A Three-Helix Minibinder on a Flavodoxin Family Protein

The target is a flavodoxin family protein from Oxalobacteraceae, and the sequence shown may be only one domain of it. Flavodoxins are small proteins that carry electrons by means of a bound flavin cofactor.

Target sequence: MQPCLIVYYSRSGMTAKAATALARACGADVERIRDVQPRTGMLGFLRSGYEALRGKTPAIDTRAHDPANYALTILGTPVWVGHVASPLRTYLVKHRQRLNRVAVFCTMGGSGAEEALADIAALCGKQPAATLALTERQIRDGQHEAMLAAFARRLVSEGAMAPPAQQPAEV

The binder is a minibinder of 64 residues whose second and third helices face the target.

Starting binder sequence: SLYEIYERLVRRFKDSPYVEAIEAAYEAVRKEIEANPEEREELVEIFEVVLDYKAKKFGGEALQ

Co-folded model of the target and the binder:
Amino acid sequence: MQPCLIVYYSRSGMTAKAATALARACGADVERIRDVQPRTGMLGFLRSGYEALRGKTPAIDTRAHDPANYALTILGTPVWVGHVASPLRTYLVKHRQRLNRVAVFCTMGGSGAEEALADIAALCGKQPAATLALTERQIRDGQHEAMLAAFARRLVSEGAMAPPAQQPAEV
Amino acid sequence: SLYEIYERLVRRFKDSPYVEAIEAAYEAVRKEIEANPEEREELVEIFEVVLDYKAKKFGGEALQ
Repeated sequence: MQPCLIVYYSRSGMTAKAATALARACGADVERIRDVQPRTGMLGFLRSGYEALRGKTPAIDTRAHDPANYALTILGTPVWVGHVASPLRTYLVKHRQRLNRVAVFCTMGGSGAEEALADIAALCGKQPAATLALTERQIRDGQHEAMLAAFARRLVSEGAMAPPAQQPAEV
Repeated sequence: SLYEIYERLVRRFKDSPYVEAIEAAYEAVRKEIEANPEEREELVEIFEVVLDYKAKKFGGEALQ
């Protein structure tokens, strides 16, 4: 069983920046959830908010990672109108029976993290081992690097994740 | 109707910077309905639900 998988959705790239920093800190495999339909422009914004408000589960594109093969799945999402982003909702509806332990990070403009985290806990049917909320400002200012490194250390200290292995020099 | 929802929102937020967002959303939805008339009911609902939610978030501030 592999130690950790990061599964995240990102529309604007902010959650992707957080996921990248976390992956460096813990050496996890990474699965980015991709949209089937574009979310660009004003219509993309409106459909995204509508889906989050109505609890929709839009079609998504994912690749080869099965969360059942990982001791810990770390879920990453932007907060949309006080909810989990709809593409991550789809992922959780499809895969909840295959999740072992979970942890969550979310990205927000300024508020809504508690509500979005509650959405995820309900969809998983379990409490995350740890959660972290990041603002877009914290990400733009680079504070997310230290915060996500501390989050990874917390997951190790609580026994949710094995410490990152140090790789020997390449041959 | 889409126009009736739009007019209601513009009237409520006269002189607010939110009016620019309402107008941009209205034009985008109107054009999409023209291109995909079979989606009219869904697109009108999307417009109303999202703009009403955003209006509630701004409704706690005085309109100027």

Everything reported here, structures and outcomes alike, is a structural model's prediction: plausible, but not tested by experiment.

The site is mostly one helical stretch of the target: Met42, Leu43, Phe45, Leu46, Arg47, Gly49, Tyr50, Leu53 and Arg54, with Val81 and Gly82 on a nearby loop. It is largely nonpolar, with two arginines and a tyrosine that offer polar partners. In the starting model, binder Ala25, Ala28 and Glu32 on helix 2 meet target Met42, Leu43 and Leu46. On helix 3, binder Glu39, Glu45, Ile46, Val49, Val50, Tyr53 and Lys54 cover the rest. Each variant below is built on the best design so far, the incumbent, and compared with it.

The first variant is Val10Ile + Leu63Ile. Binder Val10 lies on helix 1 and Leu63 in the C-terminal loop, and neither has a steady contact with the target. Val10Ile + Leu63Ile is predicted to strengthen binding to the target, and it becomes the incumbent. The new isoleucines still touch nothing on the target. The one gain is elsewhere, a salt bridge from binder Glu42 to target Arg47, and the contacts do not show how the edits would cause it.

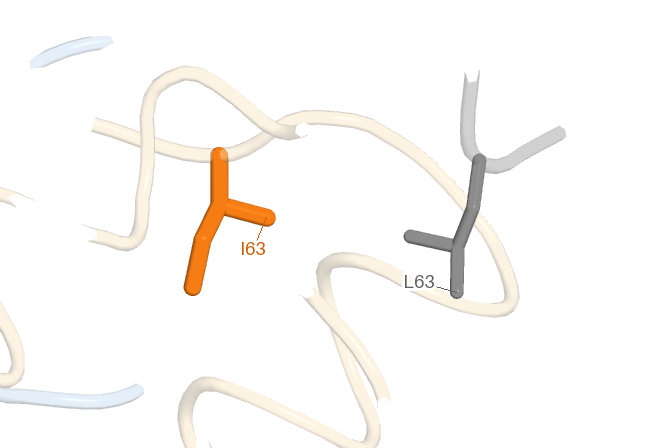
Close-up of Leu63Ile, the old binder laid onto the new pose, with the old side chain gray and the new one orange; target residues are blue in these views, but none is close enough to be drawn here. The close-ups each come from a single predicted structure, whose polar contacts are dashed; the description keeps to bonds found in a majority of the models.

The next variant is Ala25Ile + Ala28Asn + Glu42Lys + Ile46Thr. On the binder, Ala25 rests on target Met42 and Leu46, Ala28 on Met42 and Leu43, and Ile46 on Leu46, Arg47 and Tyr50, while Glu42 holds its salt bridge to Arg47. The combination appears, in the model, strongly detrimental to binding, and the incumbent stays. The model finds no placement it can trust, so no new contacts can be read. A likely factor is polarity, since asparagine and threonine replace nonpolar side chains that face a nonpolar surface.

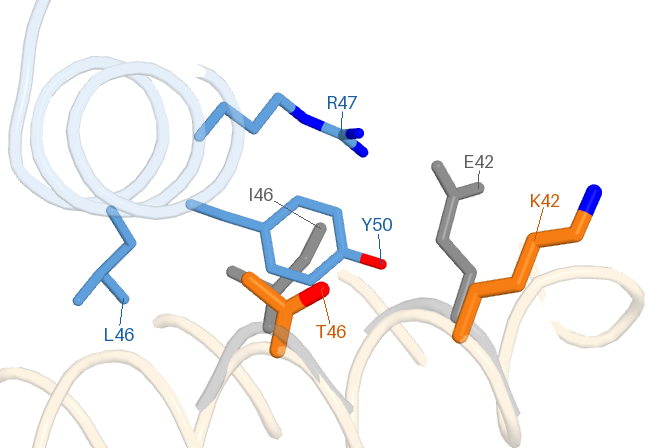
Close-up of Ile46Thr and Glu42Lys, the variant laid onto the earlier design's pose, with target Leu46, Arg47 and Tyr50.

Ala24Gly + Ala28Leu + Glu39Asp + Lys54Arg comes next. Binder Ala24 only grazes target Met42, Ala28 sits on Met42 and Leu43, Glu39 forms a salt bridge with Arg47, and Lys54 lies along Phe45. With these edits in place, the target is predicted to be engaged far worse than by the incumbent, which is kept. Leu28 and Arg54 hold the old contacts, but Asp39 loses its salt bridge, as does the unedited Glu42, and Ala25 comes away from Met42 and Leu46. The larger side chain at position 28 may be disturbing its neighbor Ala25.

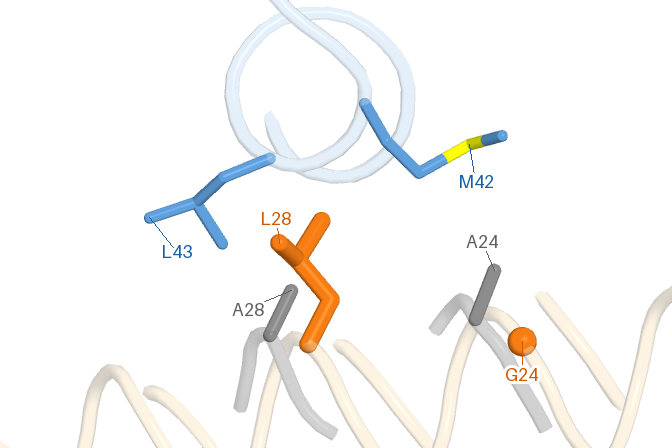
Close-up of Ala28Leu and Ala24Gly, with target Met42 and Leu43.

The following variant, Glu39Arg + Lys54Phe + Gly60Glu + Gln64Asn, changes two helix 3 residues and two in the C-terminal loop. Binder Glu39 pairs with target Arg47 and Lys54 lies on Phe45; Gly60 and Gln64 touch nothing steadily. The set is worth a look, because it is predicted to improve binding to the target, and it becomes the incumbent. Phe54 now meets both Phe45 and Val81. Arg39 has no steady contact, and Glu42 and Ile46 both lose Arg47. The likeliest reason is that an aromatic ring suits this nonpolar corner better than a charged lysine, though no variant tests that edit alone.

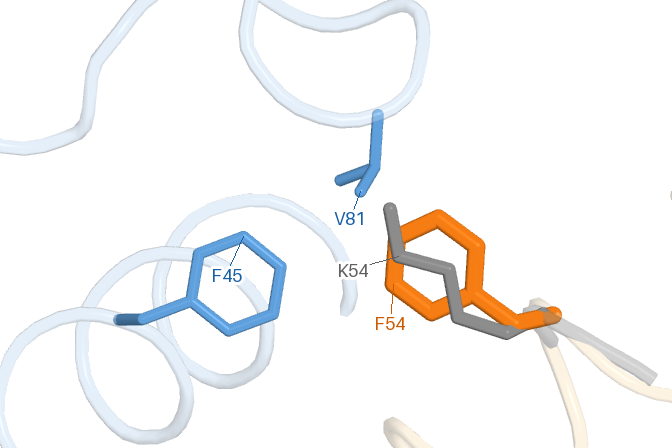
Close-up of Lys54Phe, with target Phe45 and Val81.

Val29Gly + Val50Trp then edits both helices. Binder Val29 makes slight contact with target Leu43 and Leu46, and Val50 nestles against Leu46, Gly49 and Tyr50. Our model suggests that Val29Gly + Val50Trp hinders recognition of the target, and the incumbent stands. Trp50 reaches Phe45, Leu46, Gly49 and Val81 and hydrogen-bonds to the backbone of Leu46, but loses Tyr50, while binder Phe54 loses both Phe45 and Val81. The large tryptophan probably takes over the surface that Phe54 had used.

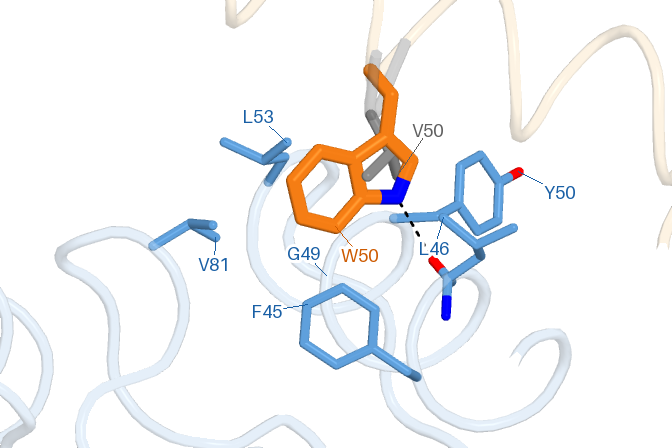
Close-up of Val50Trp, with target Phe45, Leu46, Gly49, Tyr50, Leu53 and Val81.

Now consider Ala25Met + Val29Thr + Ile46Lys + Phe54Pro. Binder Ala25 touches target Met42 and Leu46, Val29 grazes Leu43 and Leu46, Ile46 covers Leu46 and Tyr50, and Phe54 covers Phe45 and Val81. Together these edits are predicted to weaken binding to the target severely, so the incumbent is unchanged. The binder shifts on the surface. Met25 adds Phe45, but Lys46 keeps only Tyr50 and Pro54 touches nothing, while Ile63 swings onto Phe45, Gly49 and Trp80. Losing nonpolar contact at positions 46 and 54 probably matters.

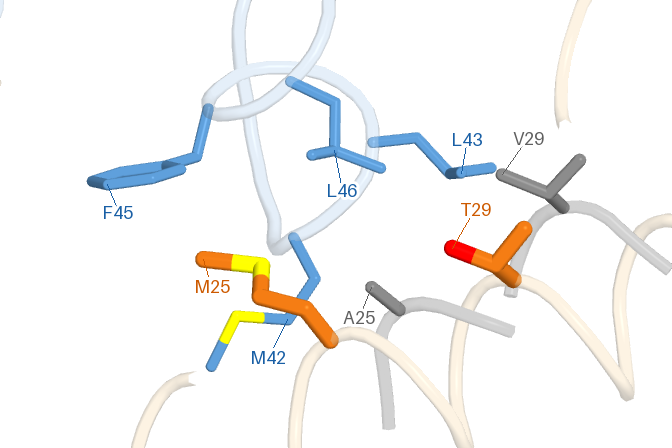
Close-up of Ala25Met and Val29Thr, with target Met42, Leu43, Phe45 and Leu46.

Ala25Gly + Glu32Lys + Glu45Phe + Phe54Tyr alters four contact residues. Binder Ala25 meets target Met42 and Leu46, Glu32 lies on Leu43, Glu45 both hydrogen-bonds to and rests on Tyr50, and Phe54 sits on Phe45 and Val81. The combination appears highly detrimental to binding in the prediction, and the incumbent remains. No reliable pose emerges. One plausible contributor is Phe45, whose side chain cannot replace the hydrogen bond to target Tyr50.

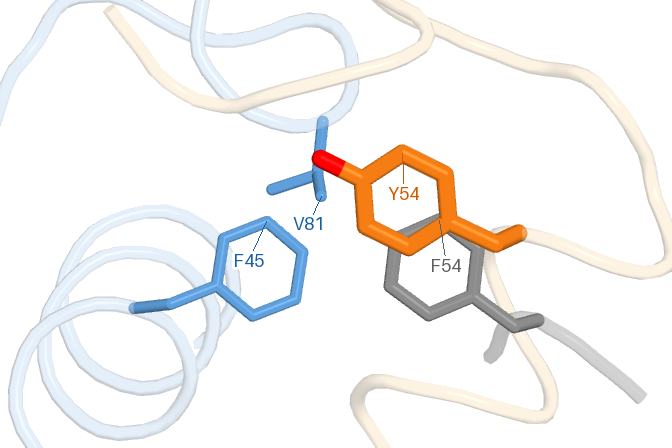
Close-up of Phe54Tyr, with target Phe45 and Val81.

Next is Ala28Thr + Glu45Leu + Leu51Ala + Tyr53Val. Binder Ala28 touches target Met42 and Leu43, Glu45 bonds to Tyr50, Leu51 brushes Leu46, and Tyr53 covers Leu53 and Val81. With this set in place, the target is predicted to be engaged far worse than by the incumbent, which is retained. Thr28 keeps its contacts, Leu45 keeps Tyr50 but not the hydrogen bond, Ala51 touches nothing, and Val53 loses Val81. Ala25, Val49 and Phe54 each drop a contact as well. Smaller side chains at 51 and 53 probably leave part of the surface uncovered.

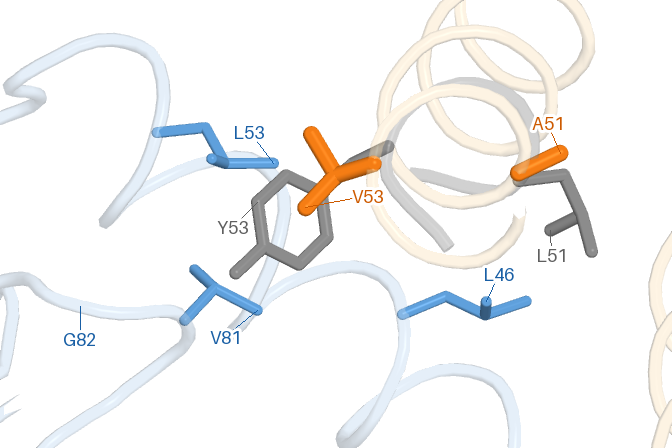
Close-up of Tyr53Val and Leu51Ala, with target Leu46, Leu53, Val81 and Gly82.

Glu45Met + Ile46Trp + Val49Met + Val50Tyr places larger or less polar side chains along helix 3. Binder Glu45 bonds to target Tyr50, Ile46 rests on Leu46 and Tyr50, Val49 on Tyr50, Leu53 and Arg54, and Val50 on Leu46, Gly49 and Tyr50. The set is worth a look, because it is predicted to impair binding to the target badly; the incumbent holds. Trp46 adds Arg47 and Met49 keeps its contacts, but Met45 loses the hydrogen bond. Tyr50 of the binder reaches Phe45 and gives up target Tyr50, while Phe54 again loses Phe45 and Val81, probably crowded out by the bulk at position 50.

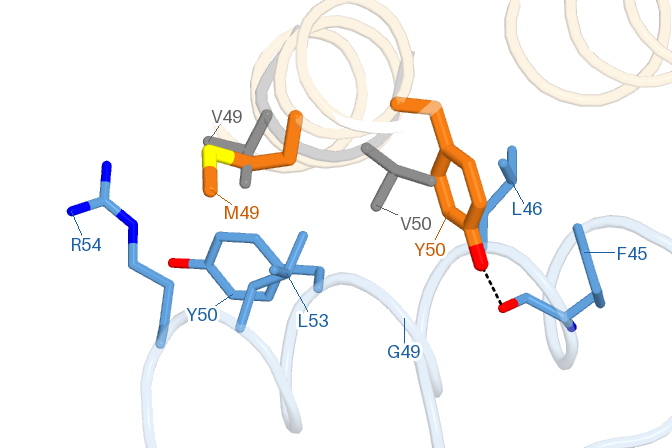
Close-up of Val50Tyr and Val49Met, with target Phe45, Leu46, Gly49, Tyr50, Leu53 and Arg54.

In Ala24Tyr + Ala28Phe + Ile46Trp + Phe54Trp, four aromatics enter at once. Binder Ala24 grazes target Met42, Ala28 meets Met42 and Leu43, Ile46 meets Leu46 and Tyr50, and Phe54 meets Phe45 and Val81. Our model suggests that the combination hinders recognition of the target, and the incumbent is kept. Tyr24 gains a firm contact with Met42 and Trp46 adds Arg47, but Phe28 loses Leu43, Trp54 loses Val81, and Ala25 loses Leu46. So much added bulk may not fit together here.

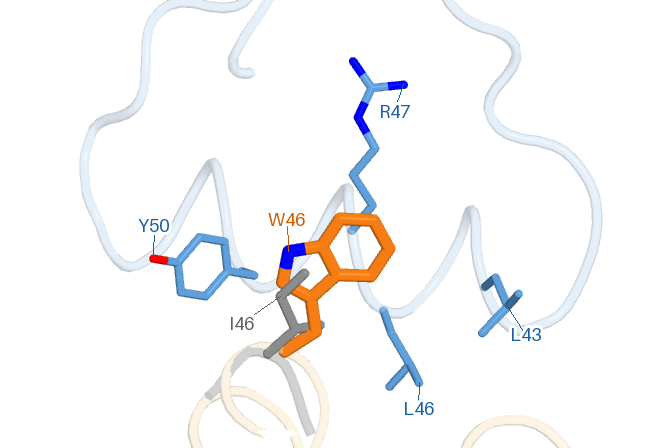
Close-up of Ile46Trp, with target Leu43, Leu46, Arg47 and Tyr50.

Leu9Phe + Ala28Ile + Glu45Asp + Val49Thr follows. Binder Leu9, on helix 1, has no steady contact; Ala28 touches target Met42 and Leu43, Glu45 bonds to Tyr50, and Val49 covers Tyr50, Leu53 and Arg54. The set is predicted to weaken binding to the target by a large margin, and the incumbent stays. Yet Asp45 keeps Tyr50 and adds a salt bridge with Arg54, Thr49 hydrogen-bonds to Arg54, and Ile28 holds its contacts. Only Ala25's contact with Leu46 is lost, which hardly accounts for so large a drop.

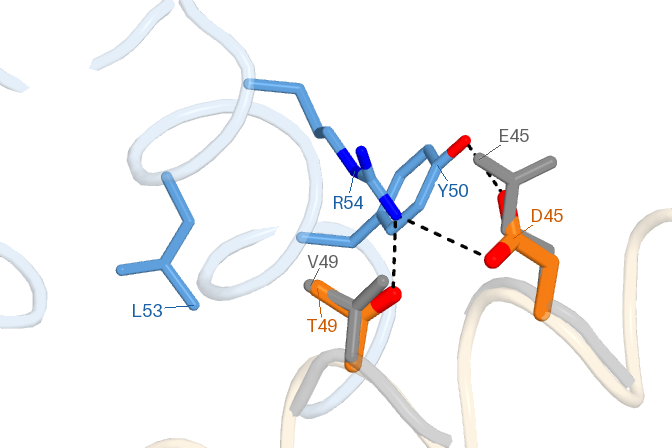
Close-up of Val49Thr and Glu45Asp, with target Tyr50, Leu53 and Arg54.

Ser16Thr + Phe58Gln changes two loop residues of the binder, neither with a steady target contact. The pair appears inconsequential for binding in the prediction, and the incumbent is unchanged. Thr16 and Gln58 make no steady contact either, which fits positions away from the interface.

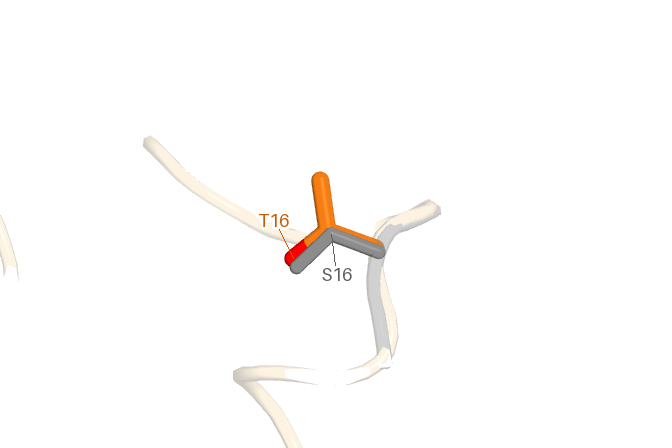
Close-up of Ser16Thr, with no target residue close enough to be drawn.

Ala25Gly + Ala28Pro + Val29Pro + Phe54Tyr concentrates on helix 2. Binder Ala25 and Ala28 lie on target Met42, with Leu46 and Leu43 respectively, Val29 brushes Leu43 and Leu46, and Phe54 covers Phe45 and Val81. With these edits in place, the target is predicted to be engaged far worse than by the incumbent, which remains. The modelled complex has no dependable arrangement. Two adjacent prolines probably disrupt helix 2, since proline fits poorly inside a helix.

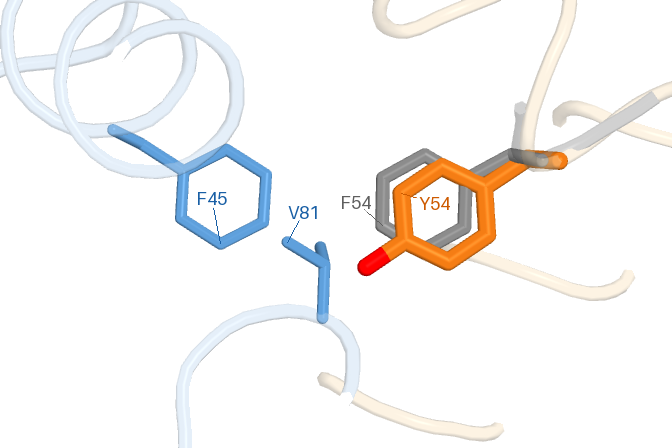
Close-up of Phe54Tyr, with target Phe45 and Val81.

Tyr53Trp + Phe54Tyr exchanges aromatics on helix 3. Binder Tyr53 meets target Leu53 and Val81, and Phe54 meets Phe45 and Val81. The pair is worth a look, because it is not predicted to move binding to the target; the incumbent stays. Trp53 and Tyr54 keep all of those contacts, so aromatic character seems to matter more here than the exact ring.

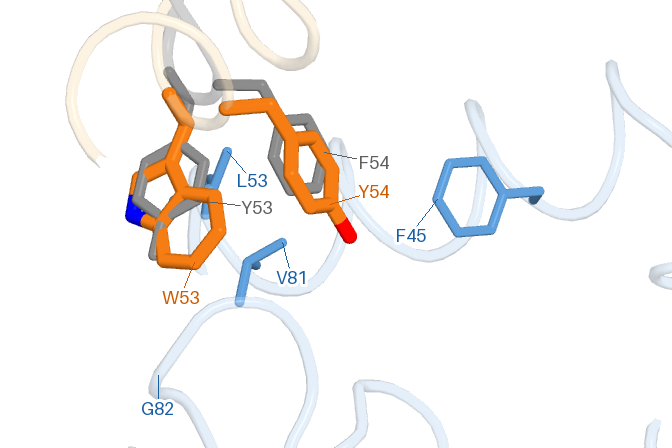
Close-up of Tyr53Trp and Phe54Tyr, with target Phe45, Leu53, Val81 and Gly82.

Ala25Val + Ile46Phe + Val50Ile + Phe54Tyr swaps nonpolar residues mostly for larger ones. Binder Ala25 touches target Met42 and Leu46, Ile46 touches Leu46 and Tyr50, Val50 touches Leu46, Gly49 and Tyr50, and Phe54 touches Phe45 and Val81. Our model suggests that the set greatly hinders recognition of the target, so the incumbent is kept. The predicted pose is too uncertain to interpret. Added size at 25, 46 and 50 may be the trouble, but nothing here separates them.

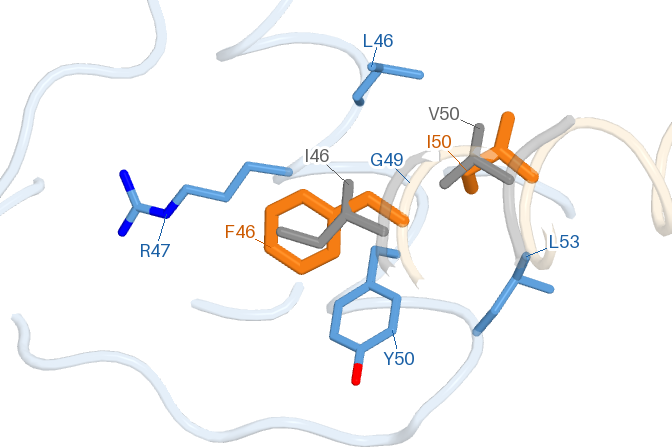
Close-up of Val50Ile and Ile46Phe, with target Leu46, Arg47, Gly49, Tyr50 and Leu53.

Ala24Asp + Ala25Gly + Glu45Asp + Ile46Leu comes next. Binder Ala24 grazes target Met42, Ala25 rests on Met42 and Leu46, Glu45 bonds to Tyr50, and Ile46 covers Leu46 and Tyr50. The combination is predicted to weaken binding to the target, and the incumbent stands. Asp45 gains a salt bridge with Arg54 and Leu46 of the binder adds Arg47, but Gly25 now makes only slight contact, Ala28 loses Leu43, and Val49 loses Arg54. Glycine's lack of a side chain probably weakens the helix 2 contact.

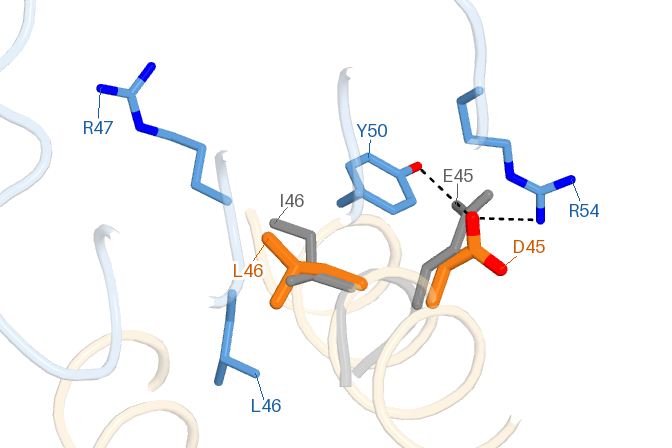
Close-up of Ile46Leu and Glu45Asp, with target Leu46, Arg47, Tyr50 and Arg54.

Ala25Arg + Ile46Ser + Tyr53Phe + Phe54Leu touches both helices. Binder Ala25 meets target Met42 and Leu46, Ile46 meets Leu46 and Tyr50, Tyr53 meets Leu53 and Val81, and Phe54 meets Phe45 and Val81. The set appears severely detrimental to binding, as modelled, and the incumbent remains. The model cannot place the binder with confidence. A charged arginine facing Met42 and Leu46 is a likely contributor.

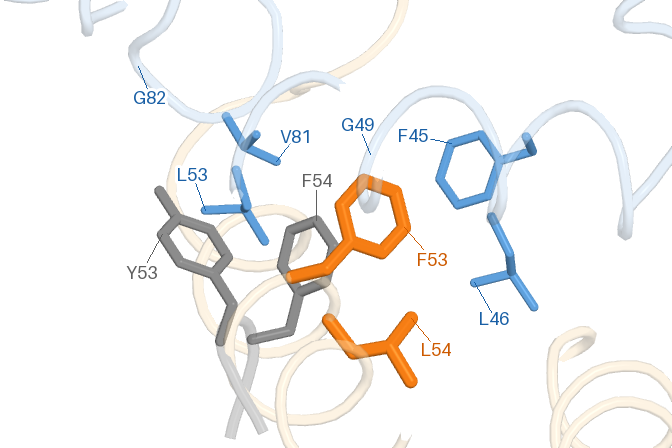
Close-up of Tyr53Phe and Phe54Leu, with target Phe45, Leu46, Gly49, Leu53, Val81 and Gly82.

Phe54Pro + Asn64Gln pairs a helix 3 edit with one at the C-terminus. Binder Phe54 covers target Phe45 and Val81, while Asn64 has no steady contact. With the pair in place, the target is predicted to be engaged worse than by the incumbent, which is retained. The pose shifts: Pro54 touches nothing, Phe58 moves onto Phe45 and Val81, Gln64 hydrogen-bonds to Thr107 and Glu136, and the backbone of Ile63 bonds to target Arg11. These gains do not make up the deficit, probably because proline disturbs helix 3 as well as removing the ring.

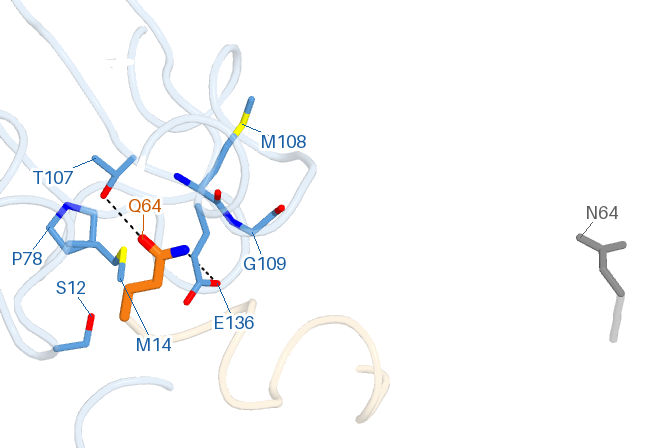
Close-up of Asn64Gln, the old binder laid onto the new pose, with target Ser12, Met14, Pro78, Thr107, Met108, Gly109 and Glu136.

Ser16Thr + Ala21Phe + Asn36His + Glu61Pro spans helix 2 and three loop positions. Binder Ala21 barely reaches target Met42; Ser16, Asn36 and Glu61 have no steady contact. The set is worth a look, because it is predicted to improve binding to the target, and it becomes the incumbent. Phe21 now rests on Met42 and Phe45, while the three loop edits still touch nothing. The added nonpolar contact is the likeliest source of the gain, though the loop edits cannot be excluded.

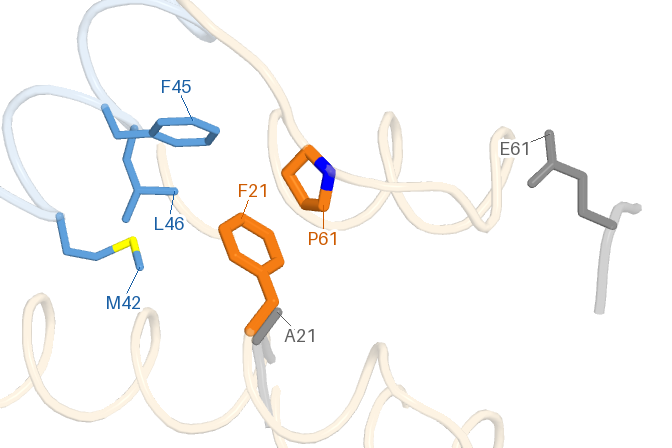
Close-up of Ala21Phe and Glu61Pro, with target Met42, Phe45 and Leu46.

This last variant is the best design overall, predicted to bind far better than the starting one, with a confidently modelled interface. It carries Val10Ile, Ser16Thr, Ala21Phe, Asn36His, Glu39Arg, Lys54Phe, Gly60Glu, Glu61Pro, Leu63Ile and Gln64Asn.

Final binder sequence: SLYEIYERLIRRFKDTPYVEFIEAAYEAVRKEIEAHPERREELVEIFEVVLDYFAKKFGEPAIN

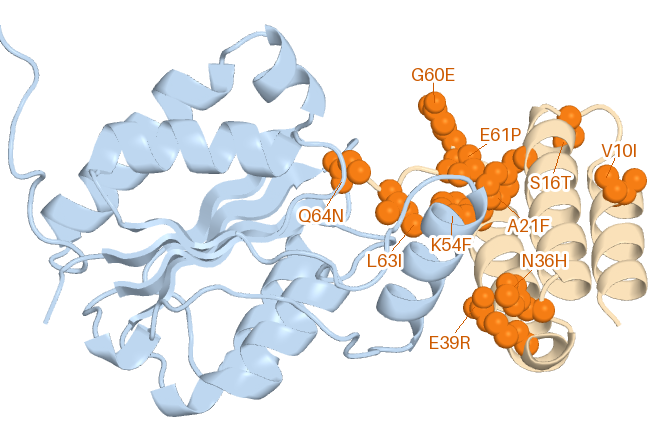
The whole final complex, target pale blue and binder pale orange, with the side chains that differ from the start shown as orange spheres.

What this target wants, so far as the predictions go, is a nonpolar face on two helices with a few well-placed polar groups. On helix 2, they favor small alanines at binder positions 25 and 28, against target Met42, Leu43 and Leu46. Every set that changes either one scores worse, whether the newcomer is larger, polar, charged, glycine or proline. Wherever a larger residue at 28 gives a readable pose, Ala25 loses its contact with Leu46. Position 21, by contrast, seems to welcome a phenylalanine over Met42 and Phe45.

On helix 3, the predictions favor keeping Ile46, Val49 and Val50 against Leu46, Gly49, Tyr50, Leu53 and Arg54, since no set that replaces them does better. Large aromatics at 50 coincide with Phe54 losing its place. Glu45 is best kept for its hydrogen bond to Tyr50; aspartate preserves that bond and adds a salt bridge with Arg54, yet appears only in weaker sets. Positions 53 and 54 call for aromatic rings near Phe45, Leu53 and Val81, and proline at 54 is best avoided. Salt bridges to Arg47 look dispensable, as the best design has none.

These lessons keep their doubt, because every variant combines edits and none isolates a single contact residue.